# Nanobody edits against sulfiredoxin

Target, chordate sulfiredoxin: MANKKTEDTSTSIHSGHIQDVHTMPMKYLIRPFPSELDQNKVKSLMETLEDKELESSVPPIDVLWIKGREGGDYFYSFGGCHRYEAHKVLSRENIKVKLVRGNQEMLRTYLGASTPNLK

Starting nanobody, numbered sequentially: DVQLQESGGGLVQAGGSLRLSCAASGSKVSDYIMGWWRQAPGKEREFVARILFGLSASLADSVKGRFTISIDSAENTLALQMNRLKPEDTAVYYCFASVYREYWGQGTQVTVSS

The two are predicted to dock like this:
Amino acid sequence: MANKKTEDTSTSIHSGHIQDVHTMPMKYLIRPFPSELDQNKVKSLMETLEDKELESSVPPIDVLWIKGREGGDYFYSFGGCHRYEAHKVLSRENIKVKLVRGNQEMLRTYLGASTPNLK
Amino acid sequence: DVQLQESGGGLVQAGGSLRLSCAASGSKVSDYIMGWWRQAPGKEREFVARILFGLSASLADSVKGRFTISIDSAENTLALQMNRLKPEDTAVYYCFASVYREYWGQGTQVTVSS
């Protein structure tokens, strides 16, 4: 595990801290909620992503990284629907993410009773 | 399944460098979260570095600026370049891989003499 017992703190289960920015394959993102999309925003983001001068200005999406009970890795995304959709429409393999370490309890704040028992 | 074998450990004086290697077989290193943990005598295993899917690296604060993690897709290996070593870096270093479950190597000893 990458932590030095960071779980030891009484910090909010929703970290407000800036975490390391990473690039990861979109295929590993789990997005359990349907998105409400403004197609003009999606189109605008697609144009930004295709502009070499401007693509770096697209912010990373927040991703909750959870270890399961048997060591599996799960990457949940709840926000950033327009950025995600723009990447998807452009058939991008990878996306910039801000990884936030999470756990089953944090996932339950989003999914409630529907929270899976992650392995 | 993936099998992991570490190499490159040894005895080095403080301030020196070592390069650890982890050979993977059975799967591509780029399909995994790959990384290194270490365990000093009498202590719990601690995170050192990881690289996600061959794309993005993260290092423990205690080794940032001194260690670098990388993969070699052609050789299907993970490497840890360790510079400016300190006696506190003395440990058994374990290669790991995960996504579906955790896989661990057997470990390689690094000893840094003062």
């Amino acid at each position: 595990m990458a932590n030095k017992k960071t779980e030891d703190t009484s910090t909010s289960i929703h970290s407000g801290h800036i975490q390391d920015v990473h690039t990861m394959p979109m295929k590993y993102l789990i997005r359990p909620f349907p998105s409400e999309l403004d197609q003009n925003k999606v189109k605008s983001l697609m144009e930004t992503l295709e502009d070499k001068e401007l693509e770096s200005s697209v912010p990373p999406i927040d991703v909750l990284w959870i270890k399961g009970r048997e060591g599996g890795d799960y990457f949940y995304s709840f926000g950033g629907c327009h950025r995600y959709e723009a990447h998807k429409v452009l058939s991008r393999e990878n996306i910039k993410v801000k990884l936030v370490r999470g756990n089953q309890e944090m996932l339950r704040t989003y999914l409630g009773a529907s929270t899976p028992n992650l392995k | 399944d993936v099998q992991l074998q570490e190499s490159g450990g040894g005895l080095v004086q403080a301030g020196g460098s070592l390069r650890l290697s982890c050979a993977a077989s059975g799967s591509k290193v780029s399909d995994y979260i790959m990384g290194w943990w270490r365990q000093a005598p009498g202590k719990e295993r601690e995170f050192v570095a990881r690289i996600l899917f061959g794309l993005s690296a993260s290092l423990a604060d205690s080794v940032k600026g001194r260690f670098t993690i990388s993969i070699d897709s052609a050789e299907n290996t993970l490497a840890l370049q360790m510079n400016r070593l300190k006696p506190e870096d003395t440990a058994v270093y374990y290669c790991f891989a995960s996504v579906y479950r955790e896989y661990w190597g057997q470990g390689t000893q690094v000893t840094v003499s003062s």

All structures and binding outcomes described here were predicted, and none was measured.

## 1. L52N

Binder L52, in CDR2, grazed target H22, T23 and L99. Replacing it with asparagine was predicted to be deleterious. No reliable pose emerged, but a polar amide may be ill suited to this partly hydrophobic patch.

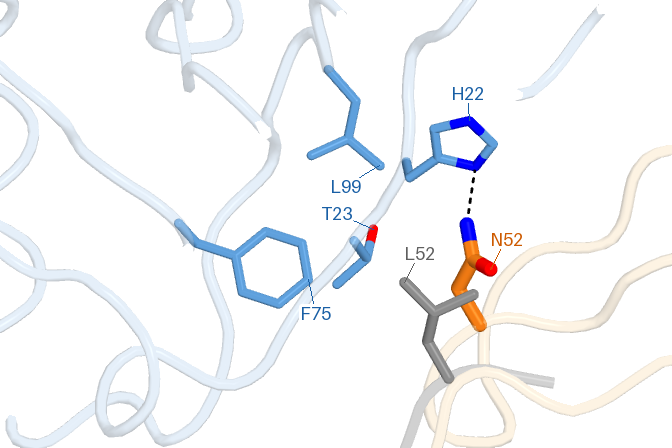
L52N near target H22, T23, F75 and L99, with the old side chain gray, the new one orange and target residues blue. Dashes in these pictures mark polar contacts in a single prediction; only those that persist from model to model count as bonds in the text.

## 2. D31N+L55M

Binder D31 (CDR1) brushed target Y28, while L55 (CDR2) lay against the target strand T23–P25. The pair gave a predicted loss. The variant could not be placed with confidence, and neither edit could be blamed individually.

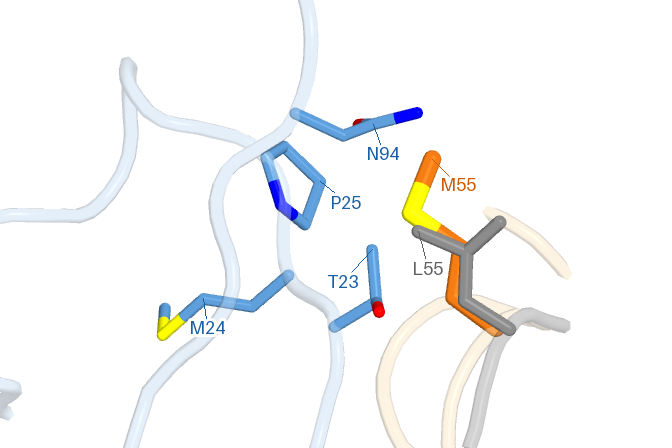
L55M beside target T23, M24 and P25, with the variant laid onto the earlier pose.

## 3. D31P+L55A

The same binder residues, D31 near target Y28 and L55 on T23–P25, became proline and alanine. This design was a poorer predicted binder, with an uncertain pose. Alanine may have given up useful packing, or proline may have constrained CDR1.

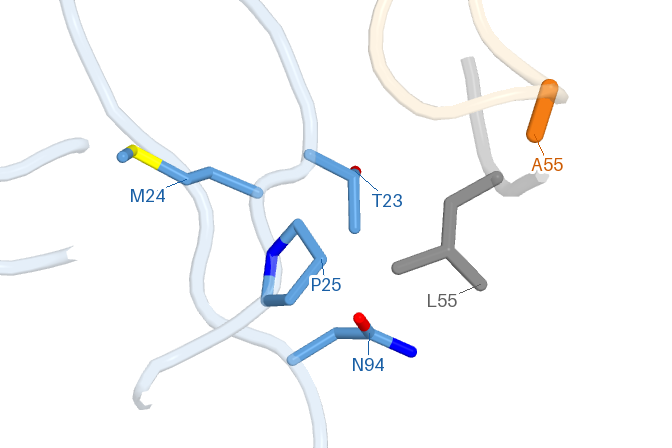
L55A beside target T23, M24 and P25.

## 4. V99S+Y100H

In CDR3, binder V99 formed a main-chain hydrogen bond with the backbone of target D73, and Y100 skimmed target G72. Together the edits were expected to hurt binding. Both reduced hydrophobic character, but without a dependable pose the cause remained open.

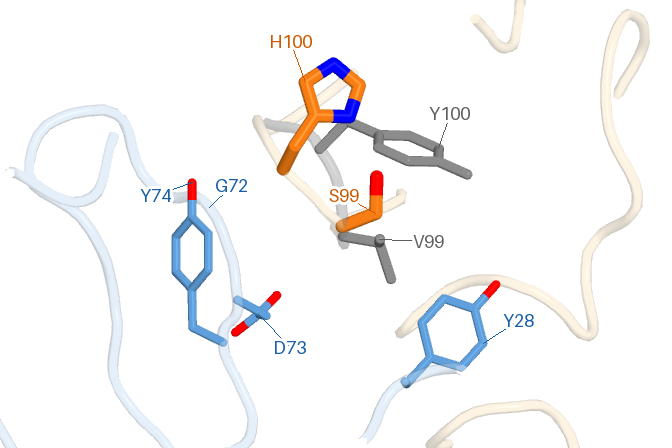
V99S+Y100H near target Y28, G72 and D73.

## 5. L52F

Binder L52 made only marginal contact with target H22, T23 and L99. Phenylalanine was predicted to boost binding greatly, and this design became the running best. The pose shifted, and F52 packed against target H22, W65 and L99. Its broad ring probably filled an aromatic and aliphatic patch that leucine had scarcely reached.

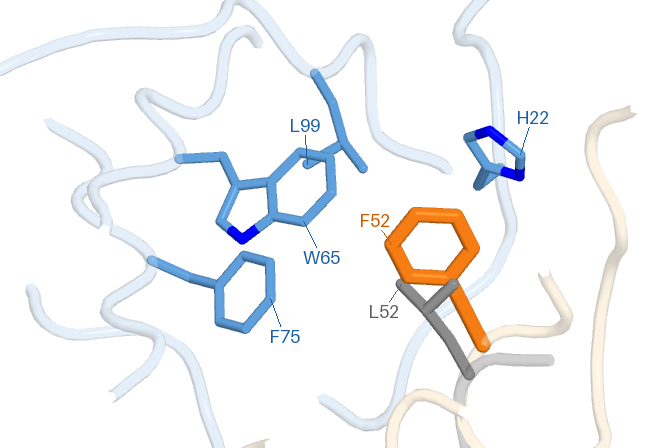
L52F among target H22, W65, F75 and L99.

## 6. F52L+S56T

Binder F52 rested on target H22, W65 and L99. Nearby in CDR2, S56 packed against target H22 and hydrogen-bonded to it and to the T23 backbone. A large predicted loss followed the two edits, and no credible pose was found. Undoing L52F could have sufficed, so the effect of threonine was unresolved.

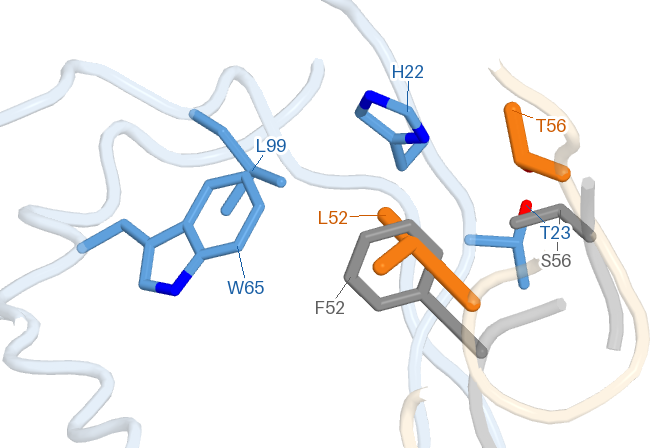
F52L+S56T near target H22, T23, W65 and L99.

## 7. S58Y

Binder S58, in CDR2, lightly touched target H22. Tyrosine was predicted to be strongly deleterious. The binding mode became uncertain, leaving crowding by the much larger side chain as one possible explanation.

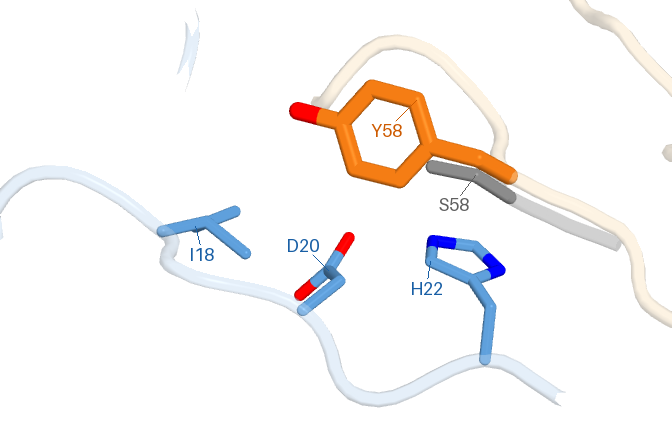
S58Y near target I18, D20 and H22.

## 8. Y100R

Binder Y100 had slight contact with target Y28 and G72. The edit was predicted to be neutral and was not retained. Arginine only brushed target G71, G72 and K119, suggesting that neither side chain contributed much.

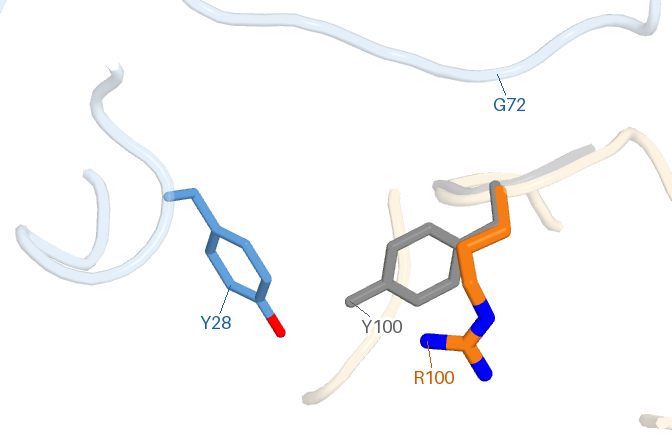
Y100R near target Y28 and G72.

## 9. L55S+Y100S

Binder L55 covered target T23–P25, whereas Y100 lay loosely by target Y28 and G72. The two serines were predicted to diminish binding.

In a shifted pose, S55 hydrogen-bonded to the target T23 backbone and S100 grazed G72. Binder D31 gained a salt bridge to target K27, and framework W37 and F47 met target E7. However, binder I33 no longer packed against target F75, nor S56 against H22. The new contacts perhaps failed to offset the lost packing, although the edits were not separated.

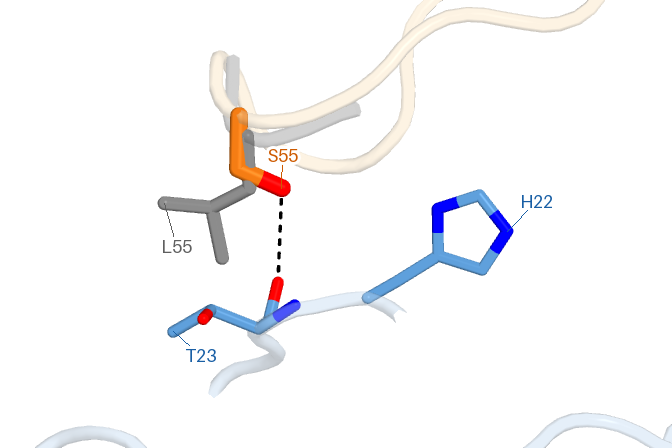
L55S by target H22 and T23, with the old binder laid onto the new pose.

## 10. V99L+Y100R

Binder V99 paired its backbone with that of target D73, and Y100 just reached target Y28 and G72. This design was a far better predicted binder, and both edits entered the running best.

Binder L99 kept the pairing, added another backbone hydrogen bond to D73 and packed against Y28 in a target helix. R100 remained peripheral. Because Y100R alone had been neutral, the longer reach of leucine probably supplied the gain.

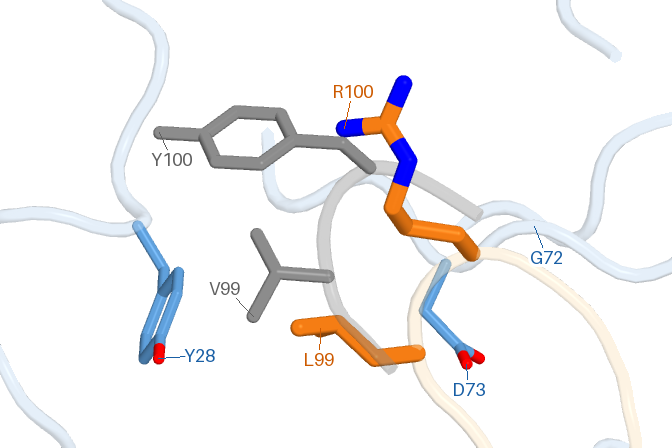
V99L+Y100R near target Y28, G72 and D73.

## 11. E102W

Binder E102, in CDR3, formed a salt bridge with target K67 and lay against G71. Tryptophan brought a large predicted loss.

W102 packed against both residues and hydrogen-bonded to the G71 backbone, while binder R100 bonded to the target D73 backbone. The salt bridge disappeared, as did the extra hydrogen bond from binder L99 to D73. Added bulk apparently could not replace these interactions.

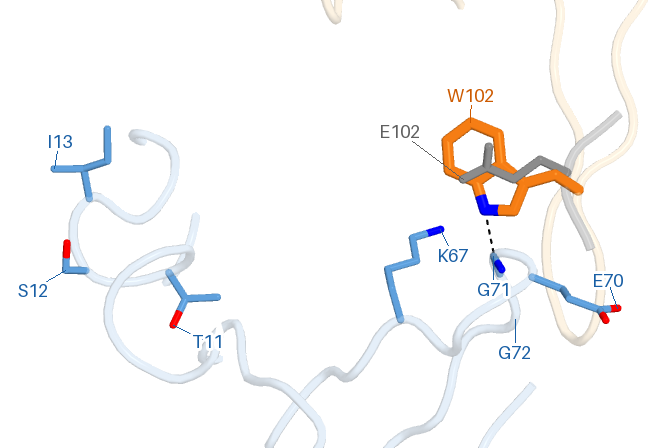
E102W near target K67, E70, G71 and G72.

## 12. E102D

Binder E102, paired with target K67 and resting on G71, was shortened by one methylene. This was expected to hurt binding. D102 preserved the salt bridge but lost the G71 packing and sat close to target D73. Repulsion between the two carboxylates may have contributed, implying that length mattered as well as charge.

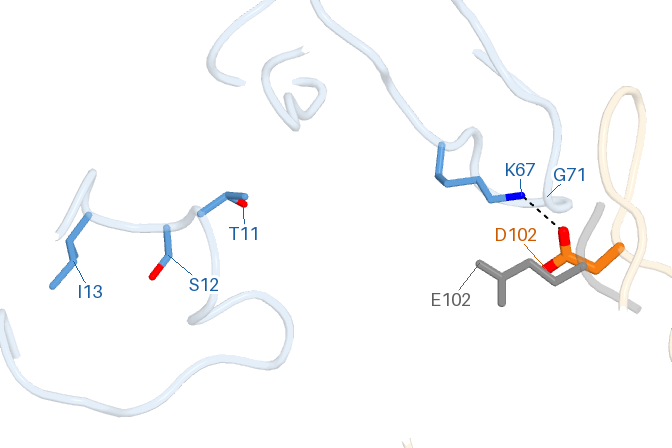
E102D near target K67 and G71.

## 13. S56D+L99V

Binder S56 hydrogen-bonded to target H22 and the T23 backbone, and binder L99 engaged target Y28 and D73. The combination was predicted to diminish binding sharply.

D56 still packed against H22 and bonded to T23, but lost the H22 hydrogen bond. V99 kept only the backbone pairing with D73. Reversing V99L could explain much of the decline, leaving the share of S56D unknown.

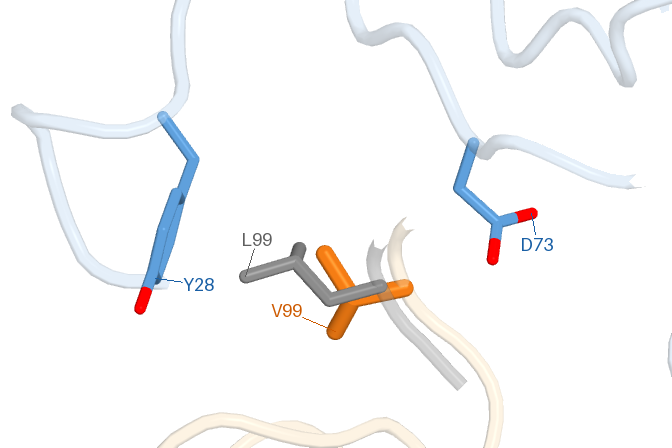
L99V near target Y28 and D73.

## 14. R101I

Binder R101, in CDR3, made glancing contact with target E70, G71 and G72. Isoleucine yielded a poorer predicted binder. It still grazed E70 and G71, so the contacts explained little, though a positive charge near acidic E70 may have been useful.

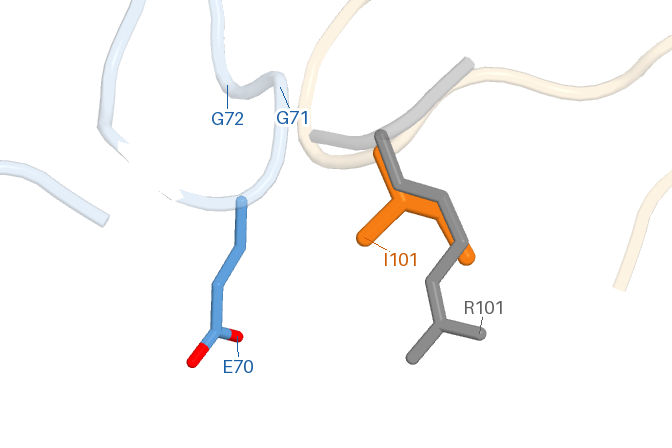
R101I near target E70, G71 and G72.

## 15. L59I+L99Y

Binder L59 (CDR2) skimmed target Q19, while binder L99 packed against target Y28 and bonded to D73. The pair was predicted to be neutral and was not carried forward. I59 stayed marginal, and Y99 kept the Y28 packing and backbone pairing without the extra D73 bond. Position 99 thus seemed to accept either side chain long enough to reach Y28.

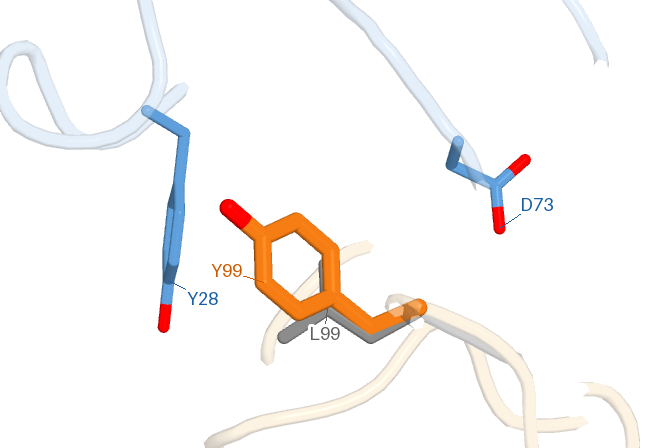
L99Y near target Y28 and D73.

## 16. I33F+R50Q

Binder I33 (CDR1) nestled against target W65, D73 and F75. Binder R50 (CDR2) also lay on W65, close to the like charge of target R101. The edits were predicted to be highly deleterious, and no trustworthy pose resulted. Any relief of repulsion may have been outweighed by crowding at position 33 or lost packing at 50.

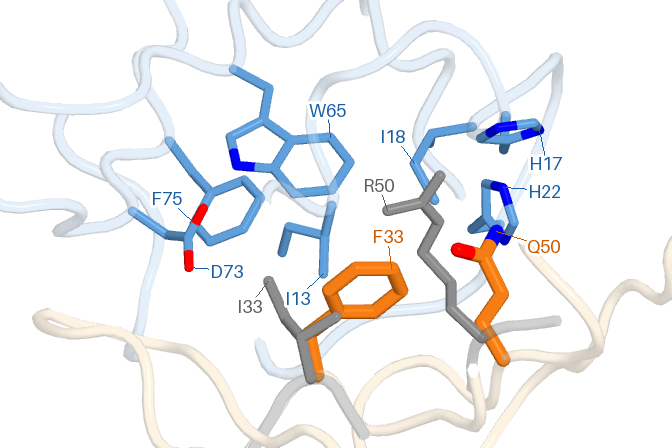
I33F+R50Q near target W65, D73 and F75.

## 17. V29S

Binder V29, in CDR1, had no persistent target contact. Serine left predicted binding essentially unchanged, and the running best stood. Although the pose shifted, S29 likewise made no stable contact, consistent with a position outside the interface.

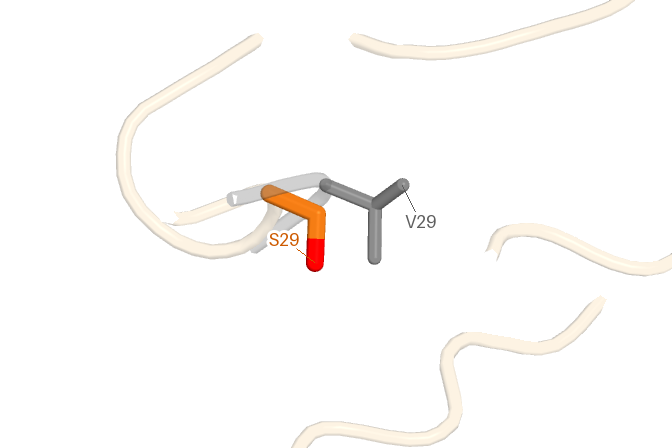
V29S, with no target residue close enough to be drawn.

## Final design and target preferences

The best design, from step 10, carried L52F+V99L+Y100R. It was a far better predicted binder than the start, with a moderately confident interface.

Final sequence: DVQLQESGGGLVQAGGSLRLSCAASGSKVSDYIMGWWRQAPGKEREFVARIFFGLSASLADSVKGRFTISIDSAENTLALQMNRLKPEDTAVYYCFASLRREYWGQGTQVTVSS

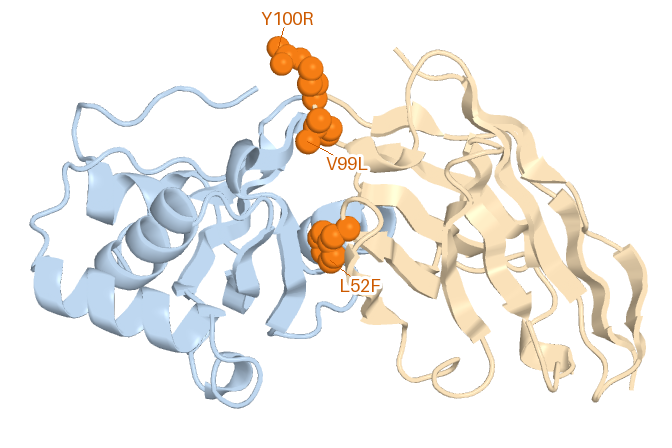
The final complex, with the target pale blue, the binder pale orange and side chains differing from the start as orange spheres.

The predictions favored hydrophobic packing on the target's strands and adjoining helix. Binder position 52 preferred an aromatic ring against target H22, W65 and L99. Binder position 99 favored leucine, or apparently tyrosine, reaching target Y28 while its backbone paired with D73. Glutamate at binder position 102 supplied both the charge and the length suited to target K67.

Binder I33 and R50 on target W65, L55 on T23–P25 and S56 at H22 also carried the modelled interface, but were edited only in combinations. Binder F53, against target M24, P25, Y28 and F75, and S98, hydrogen-bonded to K67 and D73, were never varied.

Binder positions 29 and 100, and probably 59, tolerated some change. The predictions argued against asparagine at binder position 52, tyrosine at 58, isoleucine at 101, and tryptophan or aspartate at 102.